Interviewer: This site on a nuclear transport factor 2 family protein from Actinomycetes mixes oily side chains with polar groups and exposed backbone. How can a minibinder cover the grease while satisfying the hydrogen bonds?

The target is: MFRMTQYPAPADVAVRFIKAWGSQDMDAVAGLLAEDVTFESPRMKVHGAESTLATLGEFSQVVTGIDVLAVLGDDRQAMIMYDMATGPFGTLRVVDHLIVENGKIKADSIVFDTYELRKAQEG

The starting binder, 88 residues long and our first reference, is: DDEDAEELVRILMKLILILKRMAKKLKDKDPELAKELRKIAKKVIKIVKKIVRGGDLPNFDKDLVEKNLDYYEDHPDGDVVETIFNFV

The predicted pose of the binder on its target:
Amino acid sequence: MFRMTQYPAPADVAVRFIKAWGSQDMDAVAGLLAEDVTFESPRMKVHGAESTLATLGEFSQVVTGIDVLAVLGDDRQAMIMYDMATGPFGTLRVVDHLIVENGKIKADSIVFDTYELRKAQEG
Amino acid sequence: DDEDAEELVRILMKLILILKRMAKKLKDKDPELAKELRKIAKKVIKIVKKIVRGGDLPNFDKDLVEKNLDYYEDHPDGDVVETIFNFV
């Protein structure tokens, strides 16, 4: 008996997602998002692939490098920690918590220190 | 040295984004000033490209920096800063 469907492990999806986003390969990013994905940052919650892709695409325009530090996951979720170099804001250490279903990201929640970005808002 | 060049790139990339945001805000109220701010931003983009091509930037992916600068140049009315501020 064959199993017809095999999806990459959530940890593999996480690495592909962060590397694609970090290199501005937004077609690859789009292929990894569920249509009804939810995206959550410290202050923002976005629903749907189109809005999430637009938000991620805009933020990618300040990213100047990605260094993946760790990835862990099980069959439904992943946590990925990486250093995100930015041109204007320095290097930010970020963790994404991803819920992955059928090889697609259903939820992405990120945590990082917002100090440098909030400082730039005041200036 | 490398740290000085990276700090300068950081400062100039901030300046590009500030100029673009100001030009967008002034588009209807003072279109001639908005046009001048976009011209200055374009000049700063060229300066950063020169620095990137001529220096060692160990914390920057040079290809990504040039992609970012091309994006800023190709989208004169874009406001990356507003999206980022909503993000945090």

Designer: Variants offer clues. Every structure and outcome here is computed, with no binding measurements behind it.

Interviewer: Binder Leu17 rests on target Pro88, and Tyr71 hydrogen-bonds to target Glu58 and lies against target Gln61. Can I order L17V/Y71L without losing binding?

Designer: No, predicted binding drops, and no reliable pose emerges. Valine has less reach and leucine lacks tyrosine's hydroxyl, so either could be responsible.

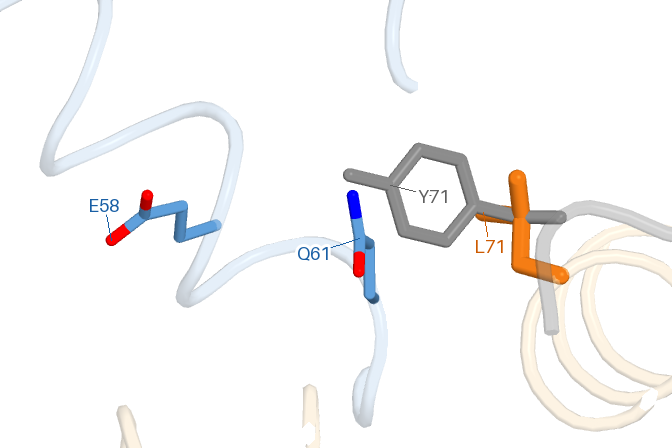
Y71L near target Glu58 and Gln61, with the old side chain gray, the new one orange and target residues blue. Each close-up shows one of several predicted models, with close polar atoms joined by dashes; the text counts only contacts that most of the models share.

Interviewer: Besides Leu17 on that proline, the binder has Asp79 grazing target Glu58. Is L17G/D79N likely to strengthen binding?

Designer: No, it probably weakens it. The placement is uncertain, but glycine may both remove packing and loosen the first helix.

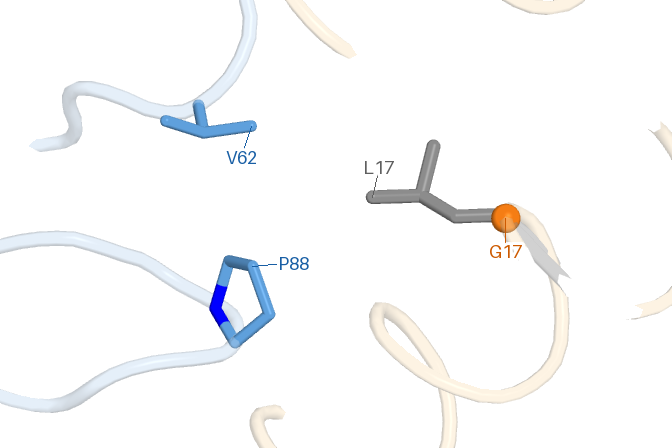
L17G, overlaid on the earlier pose, near target Val62 and Pro88.

Interviewer: Binder Val65 touches target Thr64, and Phe85 meets target Ala120 and Gln121. What's the verdict on V65L/F85I?

Designer: Indifferent: no real predicted change, so the reference stays. Leu65 keeps its contact, while Ile85 retains only target Gln121. Both positions seem to accept another hydrophobic shape.

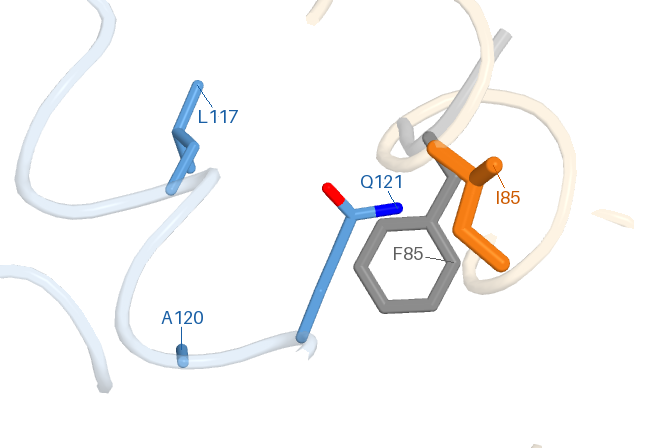
F85I near target Leu117, Ala120 and Gln121.

Interviewer: Binder Lys14 leans on target Pro88, and Asp79 still skims target Glu58. What does K14N/D79Y do?

Designer: It weakens predicted binding and leaves no dependable pose. Asparagine may suit the helix poorly, or tyrosine may crowd the interface.

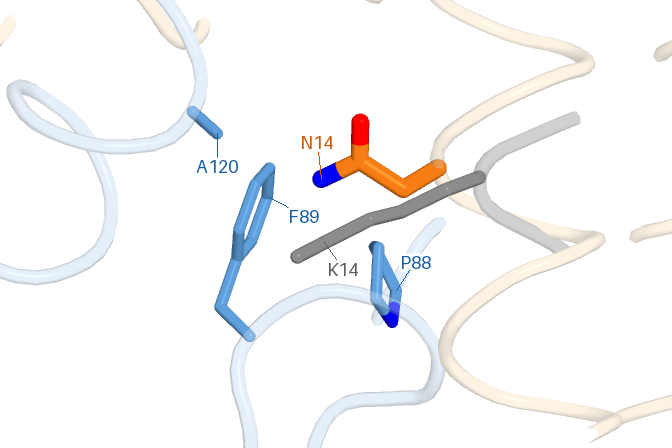
K14N near target Pro88, Phe89 and Ala120.

Interviewer: Binder Arg10 lies across target Gly87, Pro88 and Gly90, while Arg21 has no steady partner. Does R10Q/R21Y make it stickier?

Designer: Yes, stickier in the prediction, and this becomes the reference. Gln10 keeps target Gly87 and Pro88, Tyr21 makes no lasting contact, and binder Phe87 gains a backbone hydrogen bond with target Arg43. That bond lies away from both mutations, so the cause is unclear.

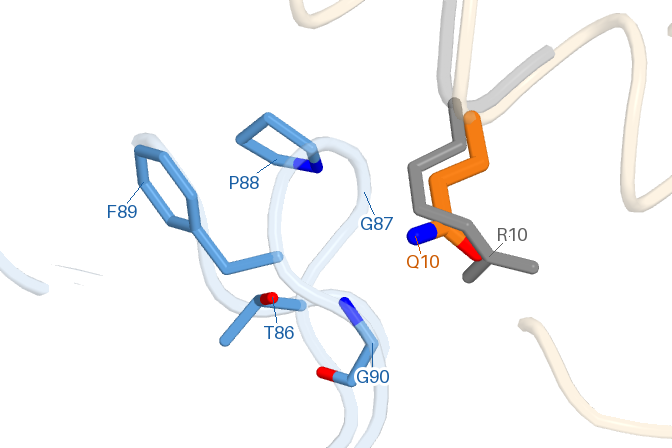
R10Q beside the target loop from Thr86 to Gly90.

Interviewer: Binder Lys67 touches target Gln24, and Tyr72 lies against target Gln61, hydrogen-bonding to its backbone. Evaluate the effect of K67Y/Y72W on affinity.

Designer: Predicted affinity falls sharply, with no trustworthy pose. Larger aromatics may fit this polar patch badly, and tryptophan lacks the hydroxyl for that bond.

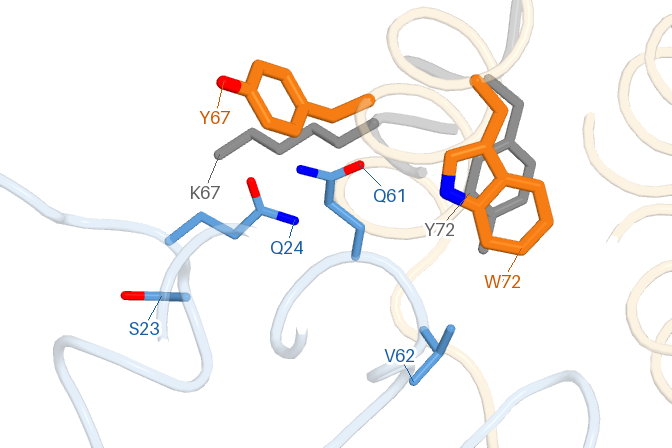
K67Y/Y72W near target Ser23, Gln24, Gln61 and Val62.

Interviewer: Binder Phe87 nestles among target Phe39, Ser41, Met44, Thr55, Phe59, Ile110 and Phe112, and Asp79 brushes target Glu58. Can I order D79N/F87M without losing binding?

Designer: Yes, predicted binding improves, and both mutations carry forward. Met87 keeps target Phe39, Ser41, Met44 and Phe59, plus backbone bonds to Ser41 and Arg43. Despite fewer contacts, flexible methionine may sit more comfortably, or Asn79 may ease repulsion from target Glu58.

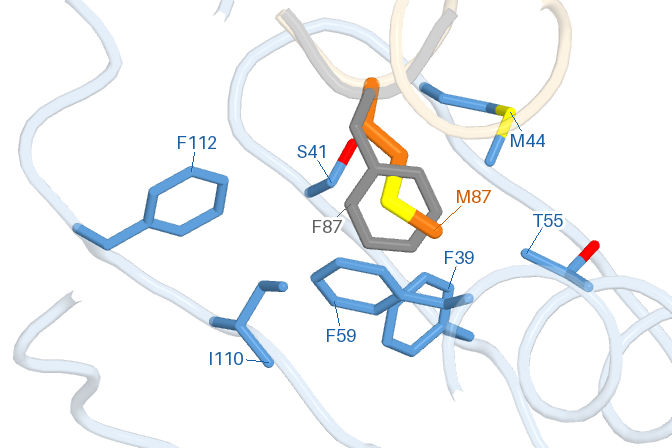
F87M among target Phe39, Ser41, Met44, Thr55, Phe59, Ile110 and Phe112.

Interviewer: Binder Met87 now occupies that pocket, with Phe85 on target Ala120 and Gln121. Is F85M/M87Q likely to strengthen binding?

Designer: No, it probably weakens it greatly. Met85 keeps both partners and adds a backbone bond to target Gln121, but Gln87 loses its backbone bonds and only grazes target Met44 and Leu117. An amide probably suits this oily pocket poorly, though Met85 may contribute.

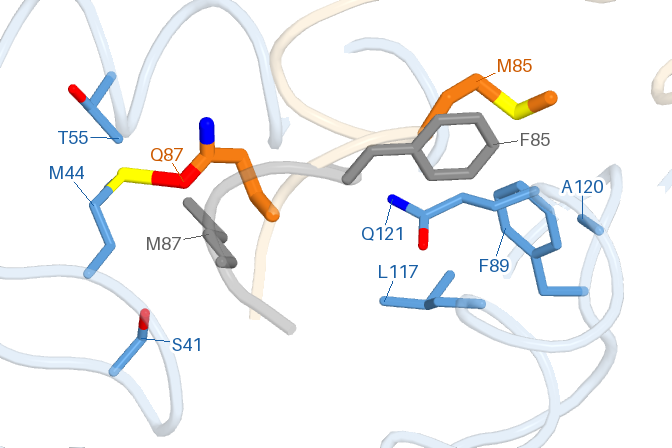
F85M/M87Q near target Ser41, Met44, Leu117 and Gln121.

Interviewer: Binder Met13 covers target Gly87, and Phe60 touches target Thr64. What's the verdict on M13Q/F60L?

Designer: Unfavorable: much weaker predicted binding. Gln13 still meets target Gly87, but Leu60 loses steady contact, and binder Asp61 loses its backbone bond to target Thr64. That edge of the interface seems to loosen.

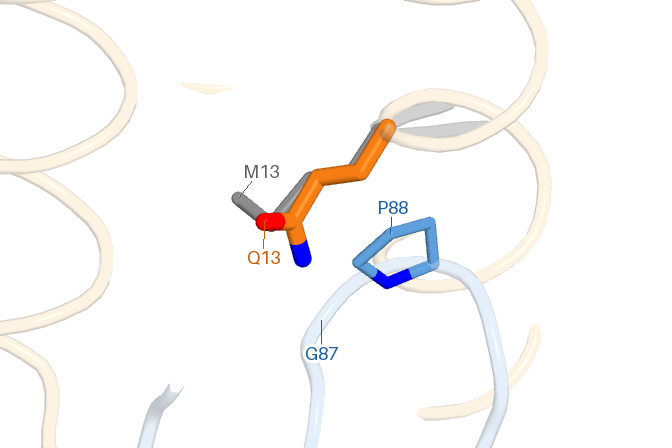
M13Q near target Gly87 and Pro88.

Interviewer: Binder Leu64 spans target Ser23, Gln24 and Thr64, while Val80 touches target Gln61 and bonds through its backbone to target Glu58. What does L64H/V80I do?

Designer: It weakens modelled binding. Ile80 keeps both interactions. His64 hydrogen-bonds to the backbone of target Thr64 but leaves the other two partners, perhaps a poor trade.

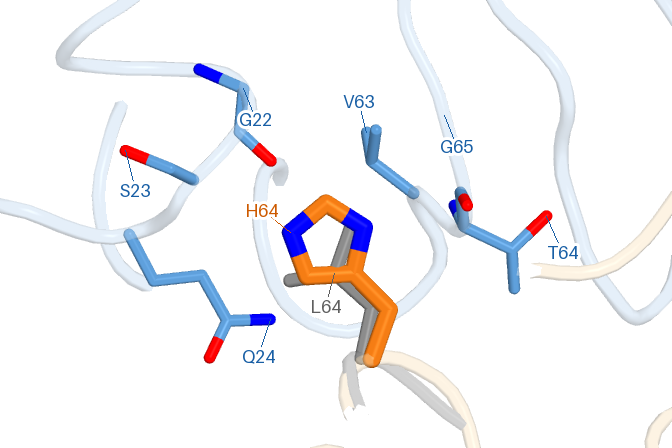
L64H near target Ser23, Gln24 and Thr64.

Interviewer: Binder Phe60 still meets target Thr64, and Ile84 sits against target Phe59, Val62 and Leu117. Does F60L/I84L make it stickier?

Designer: No, about equally sticky in the prediction, so neither is kept. Leu84 adds target Phe89, and Leu60 again loses contact. This points toward M13Q in the earlier loss, unless Leu84 compensates here.

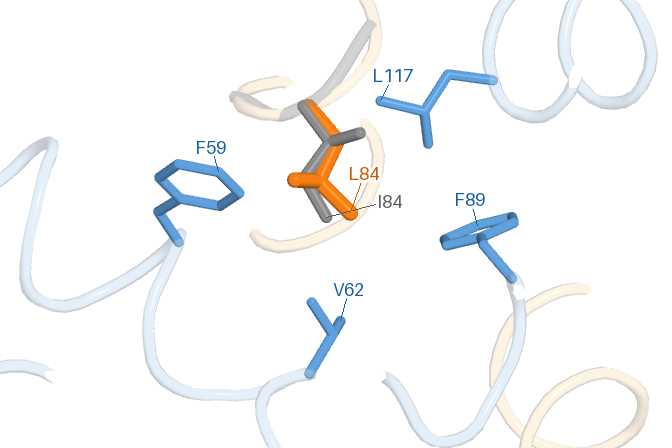
I84L among target Phe59, Val62, Phe89 and Leu117.

Interviewer: Binder Leu17 rests on target Pro88, and Lys67 on target Gln24. Evaluate L17I/K67H.

Designer: Predicted affinity decreases. Both contacts survive and His67 adds a hydrogen bond to target Gln24, while other contacts shift. The contacts don't explain the loss, though branching near the backbone may make isoleucine less comfortable in the helix.

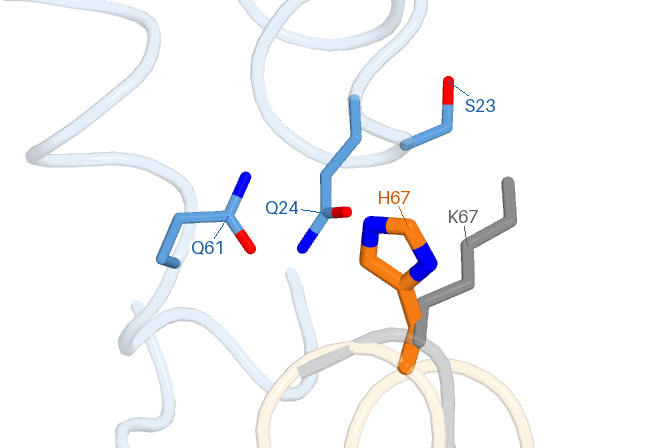
K67H near target Ser23, Gln24 and Gln61.

Interviewer: Binder Lys14 touches target Pro88, and Phe60 target Thr64. Can I order K14A/F60N without losing binding?

Designer: Yes, predicted binding improves, giving a new reference. Ala14 keeps the proline contact, Asn60 touches and hydrogen-bonds to target Thr64, and binder Val88 gains a backbone bond to target Arg118. A helix-friendly alanine and a polar partner for threonine could both help.

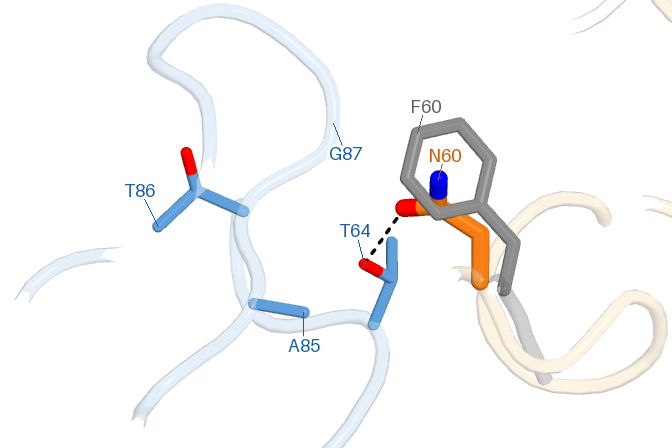
F60N near target Thr64, Ala85, Thr86 and Gly87.

Interviewer: Binder Asn60 now bonds to target Thr64, and Tyr72 to the backbone of target Gln61. Is N60E/Y72F likely to strengthen binding?

Designer: No, it probably weakens it severely. Glu60 has no steady contact, Phe72 touches target Gln61 without bonding, and the binder's first helix loses some packing. The missing hydrogen bonds are plausible causes.

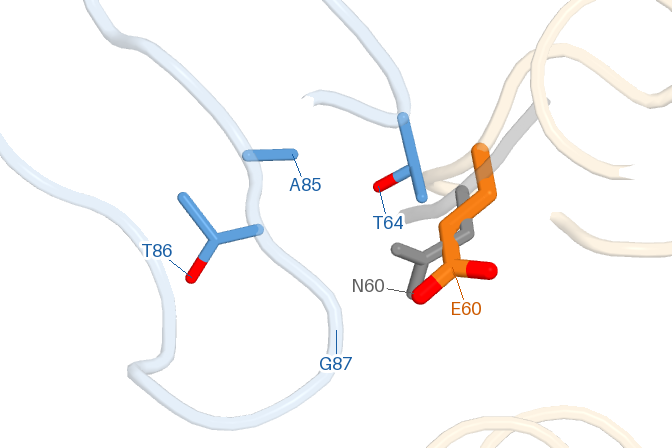
N60E near target Thr64, Ala85, Thr86 and Gly87.

Interviewer: Binder Ile84 contacts target Phe59, Val62 and Leu117, and Val88 contacts target Phe112, Thr114, Leu117 and Arg118. What's the verdict on I84A/V88A?

Designer: Unfavorable: far weaker computed binding. Ala84 touches only target Phe59 and Phe89, and Ala88 loses target Arg118, backbone bond included. Methyl groups probably leave this hydrophobic surface underfilled.

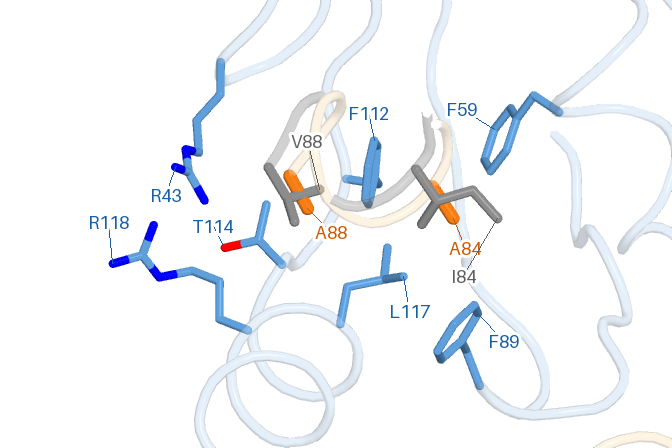
I84A/V88A near target Phe59, Phe89, Phe112, Leu117 and Arg118.

Interviewer: Binder Ala14 meets target Pro88, while Phe85 covers target Ala120 and Gln121, with a backbone bond to the latter. What does A14P/F85M do?

Designer: It greatly weakens predicted binding. Pro14 keeps its contact, but Met85 retains only packing against target Gln121. Proline likely distorts the helix, though both variants carrying Met85 fare badly.

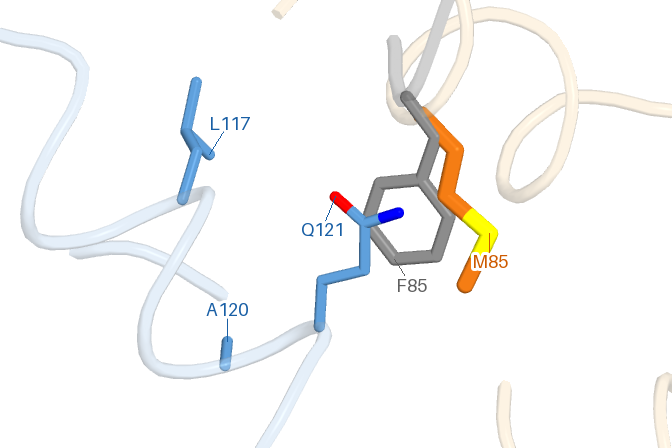
F85M near target Leu117, Ala120 and Gln121.

Interviewer: Binder Arg38 has no steady target contact, and Asn86 skims target Arg43 and Met44. Does R38F/N86A make it stickier?

Designer: Yes, stickier as modelled, and both are kept. Phe38 and Ala86 engage the target no more than before, and binder Val88 loses its bond to target Arg118. Contacts don't account for the gain, but alanine might steady the fourth helix.

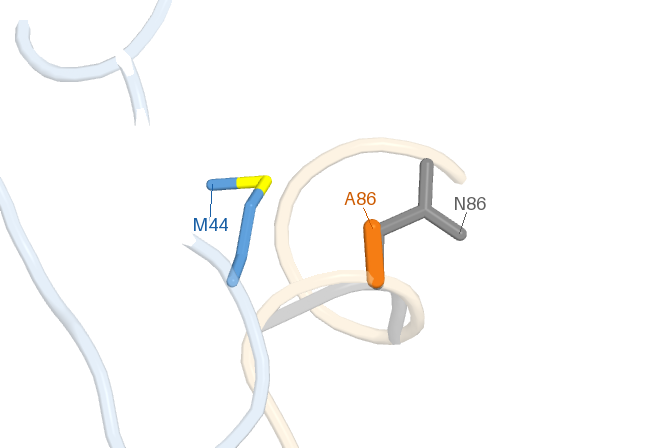
N86A near target Met44.

Interviewer: Which design comes out best overall?

Designer: That one, carrying R10Q/K14A/R21Y/R38F/F60N/D79N/N86A/F87M. It is predicted to bind far better than the start, with a confidently modelled interface.

Its sequence is: DDEDAEELVQILMALILILKYMAKKLKDKDPELAKELFKIAKKVIKIVKKIVRGGDLPNNDKDLVEKNLDYYEDHPDGNVVETIFAMV

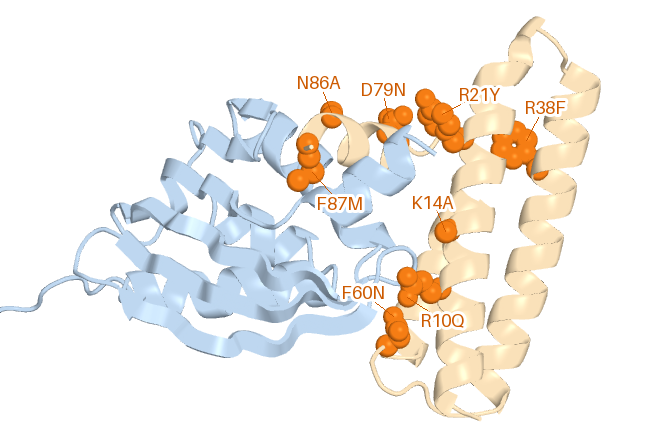
The final complex, with the target pale blue, the binder pale orange and mutated side chains as orange spheres.

Interviewer: What does this target want from a binder?

Designer: Mutations came in pairs, so individual preferences are inferred. The predictions favor hydrophobic side chains at the binder's C-terminus: Met87 in the pocket by target Phe39, Met44 and Phe59, isoleucine or leucine at 84, phenylalanine or isoleucine at 85, and Val88 against target Phe112 and Leu117. They also favor an intact first helix, with binder Met13, Ala14 and Leu17 covering target Pro88.

On the polar side, they favor binder Asn60 and the Asp61 backbone bonding to target Thr64, with Leu64 packed alongside. Binder Asn68, Tyr71 and Tyr72 supply hydrogen bonds around target Gln24, Glu58 and Gln61, and neutral Asn79 sits beside that glutamate.

They argue against glutamine at binder positions 13 or 87, shrinking 84 and 88 together, glycine or proline in the first helix, and giving up the hydroxyls at 71 and 72.